Q: The target is a DUF3572 domain-containing protein from Rhodospirillum rubrum: MAPRSSLTPPDAAQALALRALTEIAGDDDLLGRFLVQTGCGPDALRRRITDPAFLGAVLDFILESDATVTRIALALDVPPGRLATARSLLPGATPEGSP

The starting nanobody is: QVQLQESGGGLVQAGGSLRLSCAASGTTSNINLFGWYRQAPGKERELVAGIARIGIASYADSVKSRFTISRDNAKNTVYLQMNSLKPEDTAVYYCAARVSGRDQKTYWGQGTQVTVSS

Computed backbone of the complex, before any changes:
């Protein structure tokens, strides 16, 4: 028995973002804020989870707050820096220094 | 308070399938996230799959495409369909429920043994 798939870095980033979205959806406060900030309705969430650009937006929401980064990283058992790295691998990443 | 009861574990040959169920009872209206975790002897407990009330689900890399989590909100029950089982999937599987609110308390089931023979 050997791992059949090693996820490519972009695939691993999508998987991490989806795990993060699951954590957000399991917290009424975070989910509410995410839906308001993105303008996304609950029905649209389920349709958009296969869209890498949308998964990038999930990470953008998290990365706006150090507190949220810390909380989500702890829940996922990953280093906090992993979330920023994953964001850079998904579409729509804003270059550092952009206003 | 939430009580969780797992069922469906057992012995299965490699390549086989098994379906776990976890029924929640008690004050279940605020369960926002169900999860399946597993712990093999000598290893730390790991998250296998999670599913939010609104249906967003995610999986550990090691089980992606082989396992499917689902929930029946009317029955307050979460399921884990495990296909293409491997000996490394052998573990005690635990159901967990996270309730919303200021405490965000997590409740755990007693666990059900899954053993995959090679």
């Amino acid at each position: 028995m050997a791992p059949r798939s090693s996820l490519t870095p972009p695939d691993a980033a999508q998987a991490l973002a989806l795990r993060a979205l699951t954590e957000i959806a399991g917290d009424d406060d975070l989910l509410g804020r995410f839906l308001v900030q993105t303008g996304c309705g609950p029905d649209a969430l389920r349709r958009r989870i296969t869209d890498p650009a949308f998964l990038g937006a999930v990470l953008d929401f998290i990365l706006e707050s150090d507190a949220t980064v810390t909380r989500i990283a702890l829940a996922l058992d990953v280093p906090p820096g992993r979330l920023a790295t994953a964001r850079s691998l998904l579409p729509g990443a804003t270059p550092e220094g952009s206003p | 308070q939430v009580q969780l009861q797992e069922s469906g574990g057992g012995l299965v040959q490699a390549g086989g399938s098994l379906r776990l169920s976890c029924a929640a009872s008690g004050t279940t209206s605020n369960i926002n996230l169900f999860g399946w975790y597993r712990q093999a002897p000598g290893k730390e407990r790991e998250l296998v799959a999670g599913i939010a009330r609104i249906g967003i689900a995610s999986y550990a890399d090691s089980v992606k495409s082989r396992f499917t989590i689902s929930r029946d909100n009317a029955k307050n029950t979460v399921y884990l369909q495990m296909n293409s089982l491997k000996p490394e999937d052998t573990a005690v599987y635990y159901c967990a429920a996270r309730v919303s609110g200021r405490d965000q308390k997590t409740y755990w089931g007693q666990g059900t043994q899954v053993t995959v023979s090679s």

A: All structures and binding effects here are computed predictions, not laboratory measurements.

Q: With the starting design as the reference, take S58I in CDR2. The binder's serine lies against target L18 and R19 and hydrogen-bonds to T22. Would this mutation be worth keeping?

A: No, predicted binding declines sharply, and the mutant has no reliable placement on the target. Isoleucine removes the hydroxyl that bonds to T22 and adds branched bulk beside a helix. Either could be responsible.

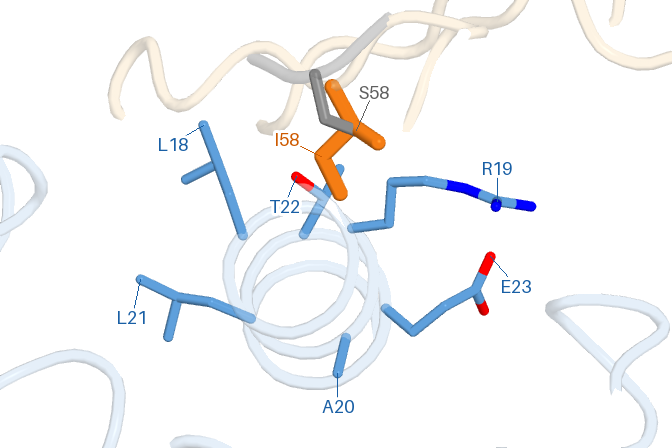
S58I laid onto the reference pose, with the old side chain gray, the new one orange and target residues, including L18, R19 and T22, blue. Each close-up shows one of several predicted models, with close polar atoms joined by dashes; the text goes by what most predictions agree on, which may be fewer bonds.

Q: Binder I56, also in CDR2, nestles among target L21, T22, A25, L45 and R46. Is I56Y expected to increase affinity?

A: No, a large decrease is expected, and no convincing complex emerges. This largely nonpolar patch probably suits the compact shape of isoleucine better than a long aromatic side chain with a polar tip.

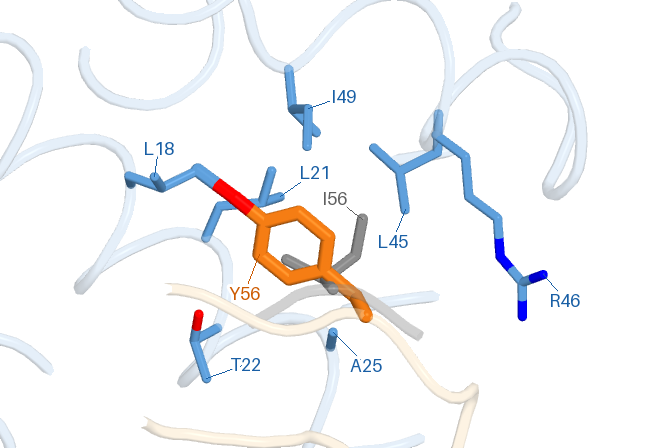
I56Y among target L21, T22, A25, L45 and R46.

Q: In CDR1, binder L33 only grazes target T22, E23 and G26. Is L33H something I'd regret ordering?

A: Probably, since modelled binding gets worse. Histidine settles against T22 and G26, but binder I56 loses its contact with target R46. A differently shaped residue here may nudge CDR2 out of its best fit.

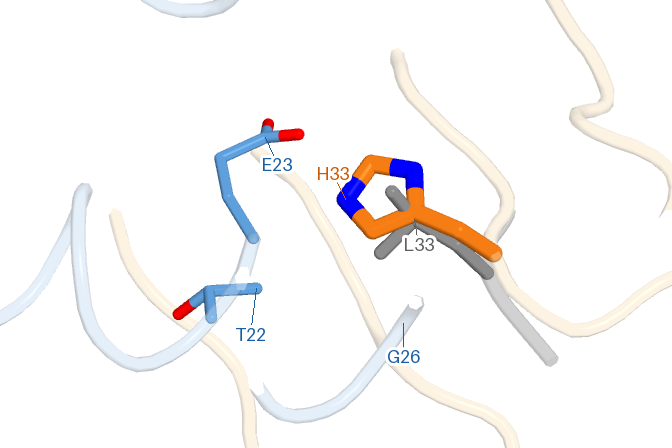
L33H beside target T22, E23 and G26.

Q: Binder R53, in CDR2, makes no consistent contact with the target. If R53K were adopted, would it be worth keeping?

A: Not especially. Predicted binding barely changes, so the reference retains arginine. Lysine finds no lasting partner either, and exchanging one unengaged positive side chain for another plausibly costs little in this design.

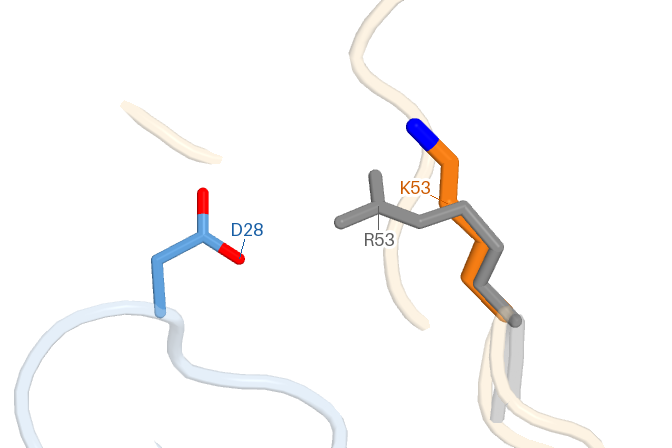
R53K shown with target D28.

Q: Binder A57, in CDR2, brushes target L18 and T22. Should A57R raise affinity?

A: No, a decrease is expected. Arginine makes the same glancing contacts, so these don't explain the loss. One possibility is that a long, charged residue disturbs the stretch of backbone that presents binder I56 and S58.

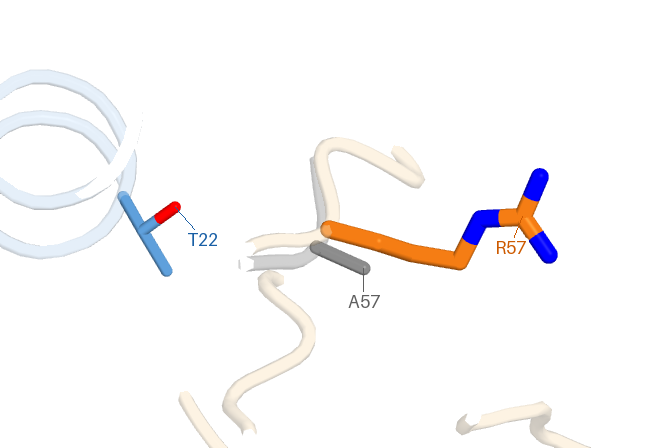
A57R near target T22.

Q: Returning to binder L33 and its light touch on target T22, E23 and G26, would I regret ordering L33M?

A: Probably, as binding is predicted to weaken. Methionine rests on G26 alone. Since both histidine and methionine fall short, the branched shape of leucine may matter more than simply being nonpolar.

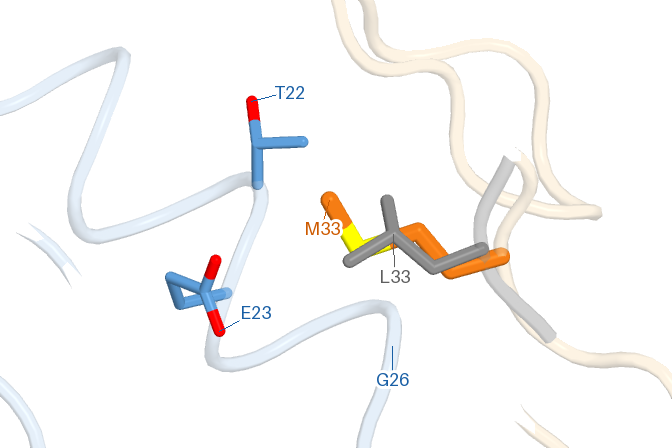
L33M with target T22, E23 and G26.

Q: Binder A52, in CDR2, sits against target A25. Would A52S be worth adopting?

A: No, computed binding falls steeply, and the mutant's position on the target becomes uncertain. Serine adds only a hydroxyl, but a close contact between two alanines probably offers little spare room and no partner for a polar group.

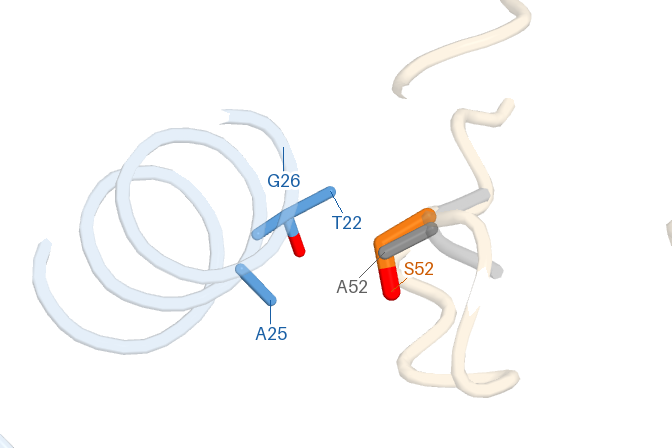
A52S facing target T22, A25 and G26.

Q: At that same contact between binder A52 and target A25, is A52Y expected to increase affinity?

A: No, a large drop is expected, again without a dependable bound structure. The ring probably cannot fit where a methyl group does. Together with serine, this suggests a tight site that needs a small, nonpolar residue.

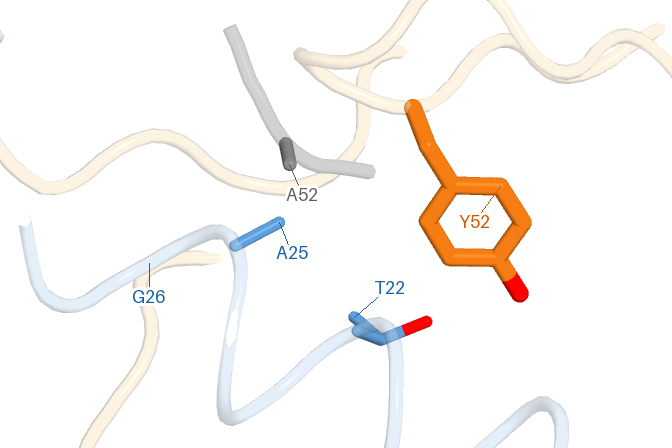
A52Y facing target T22, A25 and G26.

Q: S58V replaces the binder serine that touches target L18 and R19 and bonds to T22. Would I regret that order?

A: Very likely. Predicted binding is far worse, and no trustworthy pose appears. Valine is smaller than isoleucine, yet it is still branched and still cannot form the side-chain hydrogen bond, which may be why trimming the bulk brings no rescue.

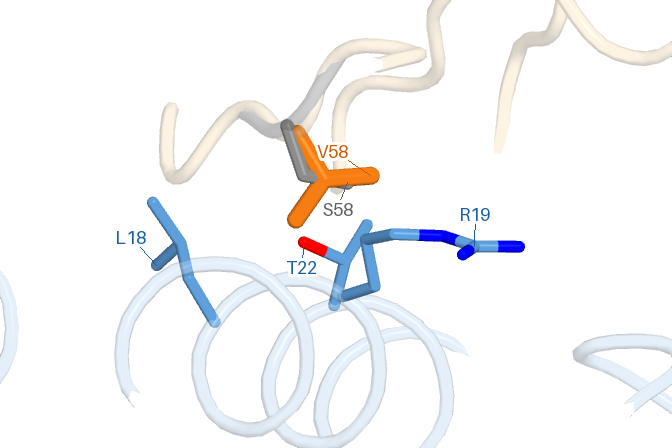
S58V laid onto the reference pose beside target L18, R19 and T22.

Q: S58G removes that binder side chain from beside target L18, R19 and T22 altogether. Would it be worth keeping?

A: No, modelled binding declines sharply, with no clear docking arrangement. Crowding cannot explain this one, although glycine may loosen the backbone. All three replacements lack the hydroxyl, which points to the bond with T22 as the shared loss.

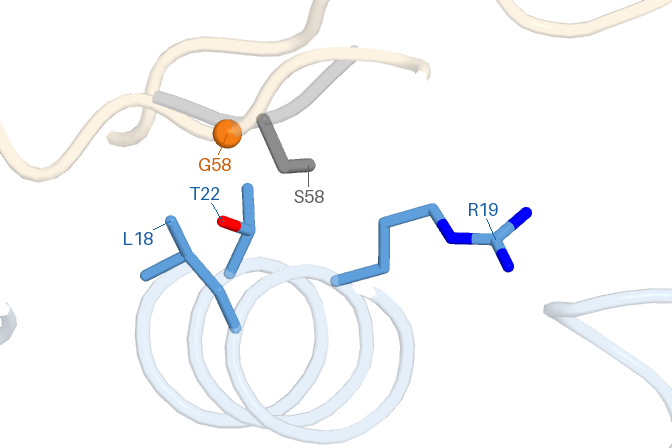
S58G beside target L18, R19 and T22.

Q: Back at binder I56, surrounded by target L21, T22, A25, L45 and R46, is I56L likely to increase affinity?

A: No, a large decrease is predicted, and the mutant cannot be placed with confidence. Leucine matches isoleucine in size and greasiness but branches one carbon farther from the backbone. The patch therefore seems to select for shape as well as chemistry.

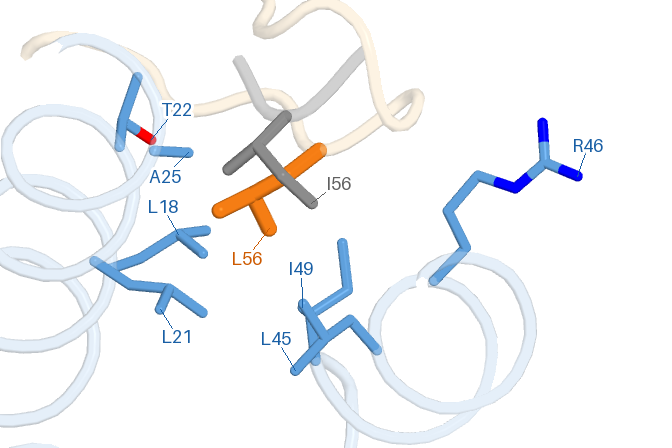
I56L among target L21, T22, A25, L45 and R46.

Q: In CDR3, binder R98 forms a salt bridge with target E23 while lying near the positive target R71. Is R98K something I'd regret?

A: Probably, because computed binding gets worse. Lysine keeps the bridge and no longer sits close to R71, so the contacts alone don't account for it. Arginine's broad, flat charged group may simply engage E23 with better geometry.

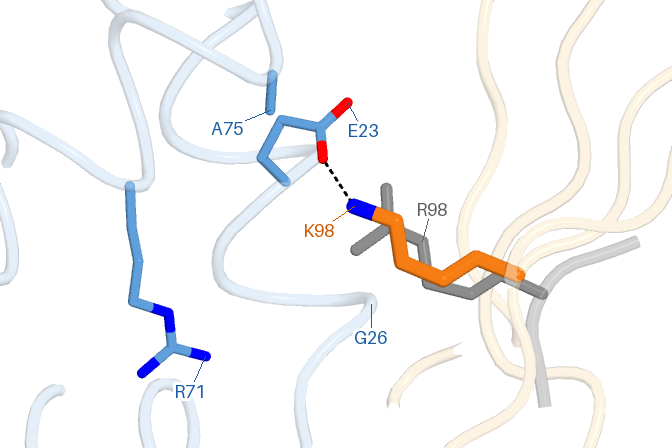
R98K with target E23, G26 and R71.

Q: Binder Y59, at the end of CDR2, only skims target R19. If Y59L were adopted, would it be worth keeping?

A: Yes, predicted binding improves, and this mutant becomes the reference. Leucine also only skims R19, so no new contact explains the gain. The effect may be indirect, perhaps through the way neighbouring binder S58 is held.

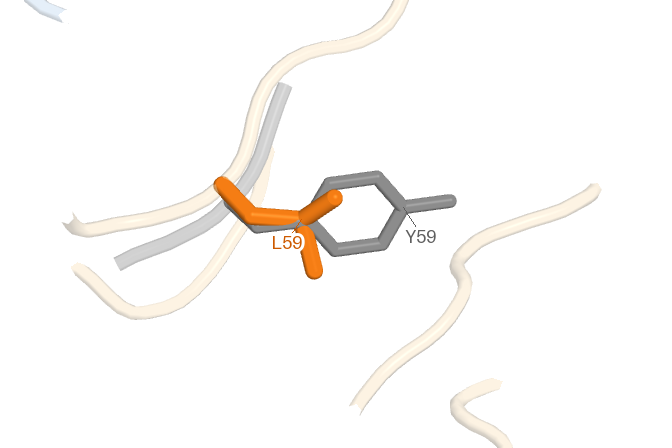
Y59L, with no target residue close enough to be drawn.

Q: In this reference, binder N32 in CDR1 lies against target G26 and hydrogen-bonds to D28. Is adding N32G expected to increase affinity?

A: Yes, an increase is expected, and N32G+Y59L becomes the reference. Glycine just grazes target A25 and G26, but binder R53 now forms a salt bridge with target D28, and binder S100 bonds to the backbone of D28. Binder R98 also no longer lies close to target R71. Removing the asparagine side chain seems to make room for better partners around D28.

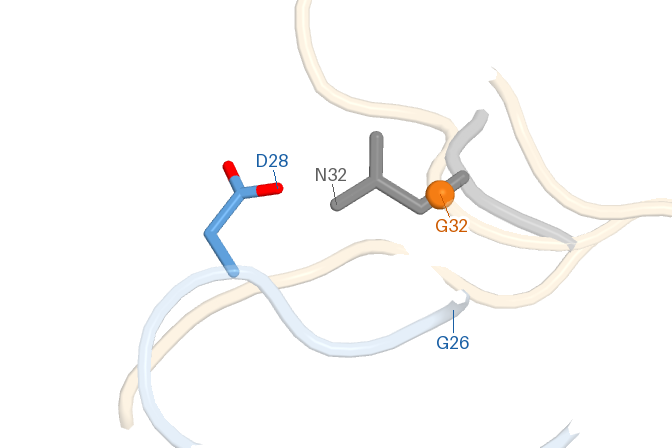
N32G beside target G26 and D28.

Q: With binder R53 now paired with target D28, would I regret ordering R53S?

A: Very likely, as predicted binding gets far worse. Serine makes no stable target contact, and the bond from binder S100 to the D28 backbone disappears too. A short, neutral side chain cannot replace the salt bridge, which probably also steadies the neighbouring contact. A position that looks idle in one design can matter greatly in another.

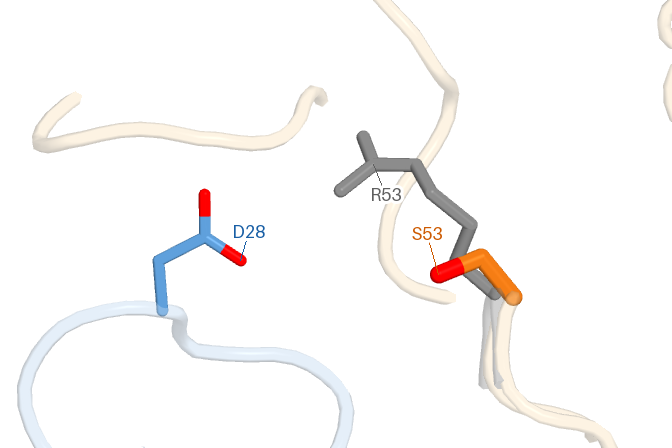
R53S shown with target D28.

Q: Binder I56 still rests among target L21, T22, A25, L45 and R46. Would I56Q be worth adopting?

A: No, modelled binding drops steeply, leaving no credible bound arrangement. Glutamine would put a polar amide against target leucines, probably without satisfying its hydrogen bonds. Like tyrosine and leucine, it also lacks isoleucine's branch next to the backbone.

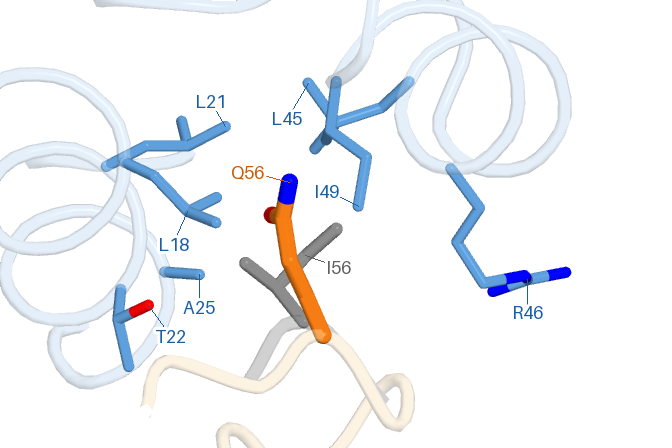
I56Q laid onto the reference pose among target L21, T22, A25, L45 and R46.

Q: Binder G32 makes only faint contact with target A25 and G26. Is G32L expected to increase affinity?

A: No, a decrease is expected, so glycine stays. Leucine presses against target G26 and D28, and binder R98 gains a hydrogen bond to the G26 backbone, but binder S100 loses its bond to the D28 backbone. That bond is absent with both asparagine and leucine, suggesting that bulk here obstructs a more useful interaction.

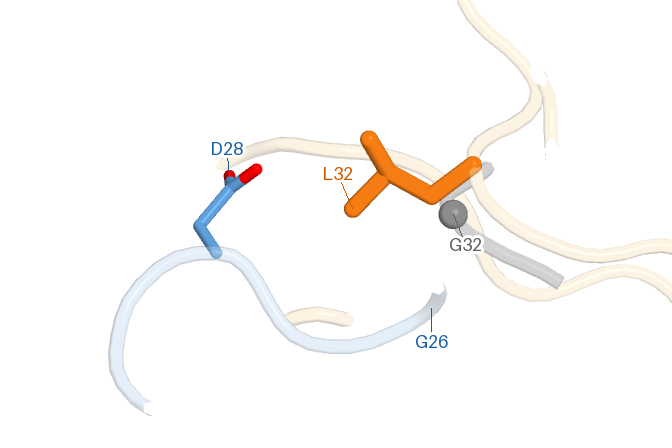
G32L beside target G26 and D28.

Q: Which design comes out best overall?

A: N32G+Y59L, which is predicted to bind far better than the start, with moderate confidence in its modelled interface. Its sequence is: QVQLQESGGGLVQAGGSLRLSCAASGTTSNIGLFGWYRQAPGKERELVAGIARIGIASLADSVKSRFTISRDNAKNTVYLQMNSLKPEDTAVYYCAARVSGRDQKTYWGQGTQVTVSS

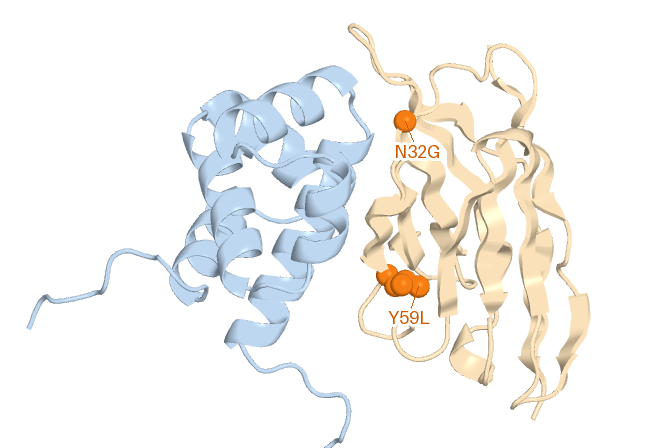
The final complex, with the target pale blue, the binder pale orange and the N32G+Y59L positions as orange spheres.

Q: What does this target want from a binder?

A: The predictions favor a closely fitted CDR2 against the target's helices. That means a small, nonpolar A52 on target A25, isoleucine at 56 in the patch around target L21 and L45, and the S58 hydroxyl bonded to target T22. Binder I54 adds contacts with target A25 and L31 and a backbone hydrogen bond to R46, though no mutant tests it.

Around that core, they favor complementary charges and hydrogen bonds: binder R53 and S100 with target D28, and binder R98, preferred over lysine, with target E23. Binder Q104 bonds to target D27 and R71, and binder framework residue D61 touches target L7, but their importance is likewise untested. Glycine at binder position 32 appears to leave room around D28, while leucine is favored at 33 and 59 for less clear reasons.

The predictions argue against bulk at binder positions 32 and 52, polarity at 52, arginine at 57, and losing the hydroxyl at 58 or the charge at 53. Even a conservative reshaping of I56 is costly. Extra contacts from one residue count for little in predicted binding if they displace better ones nearby.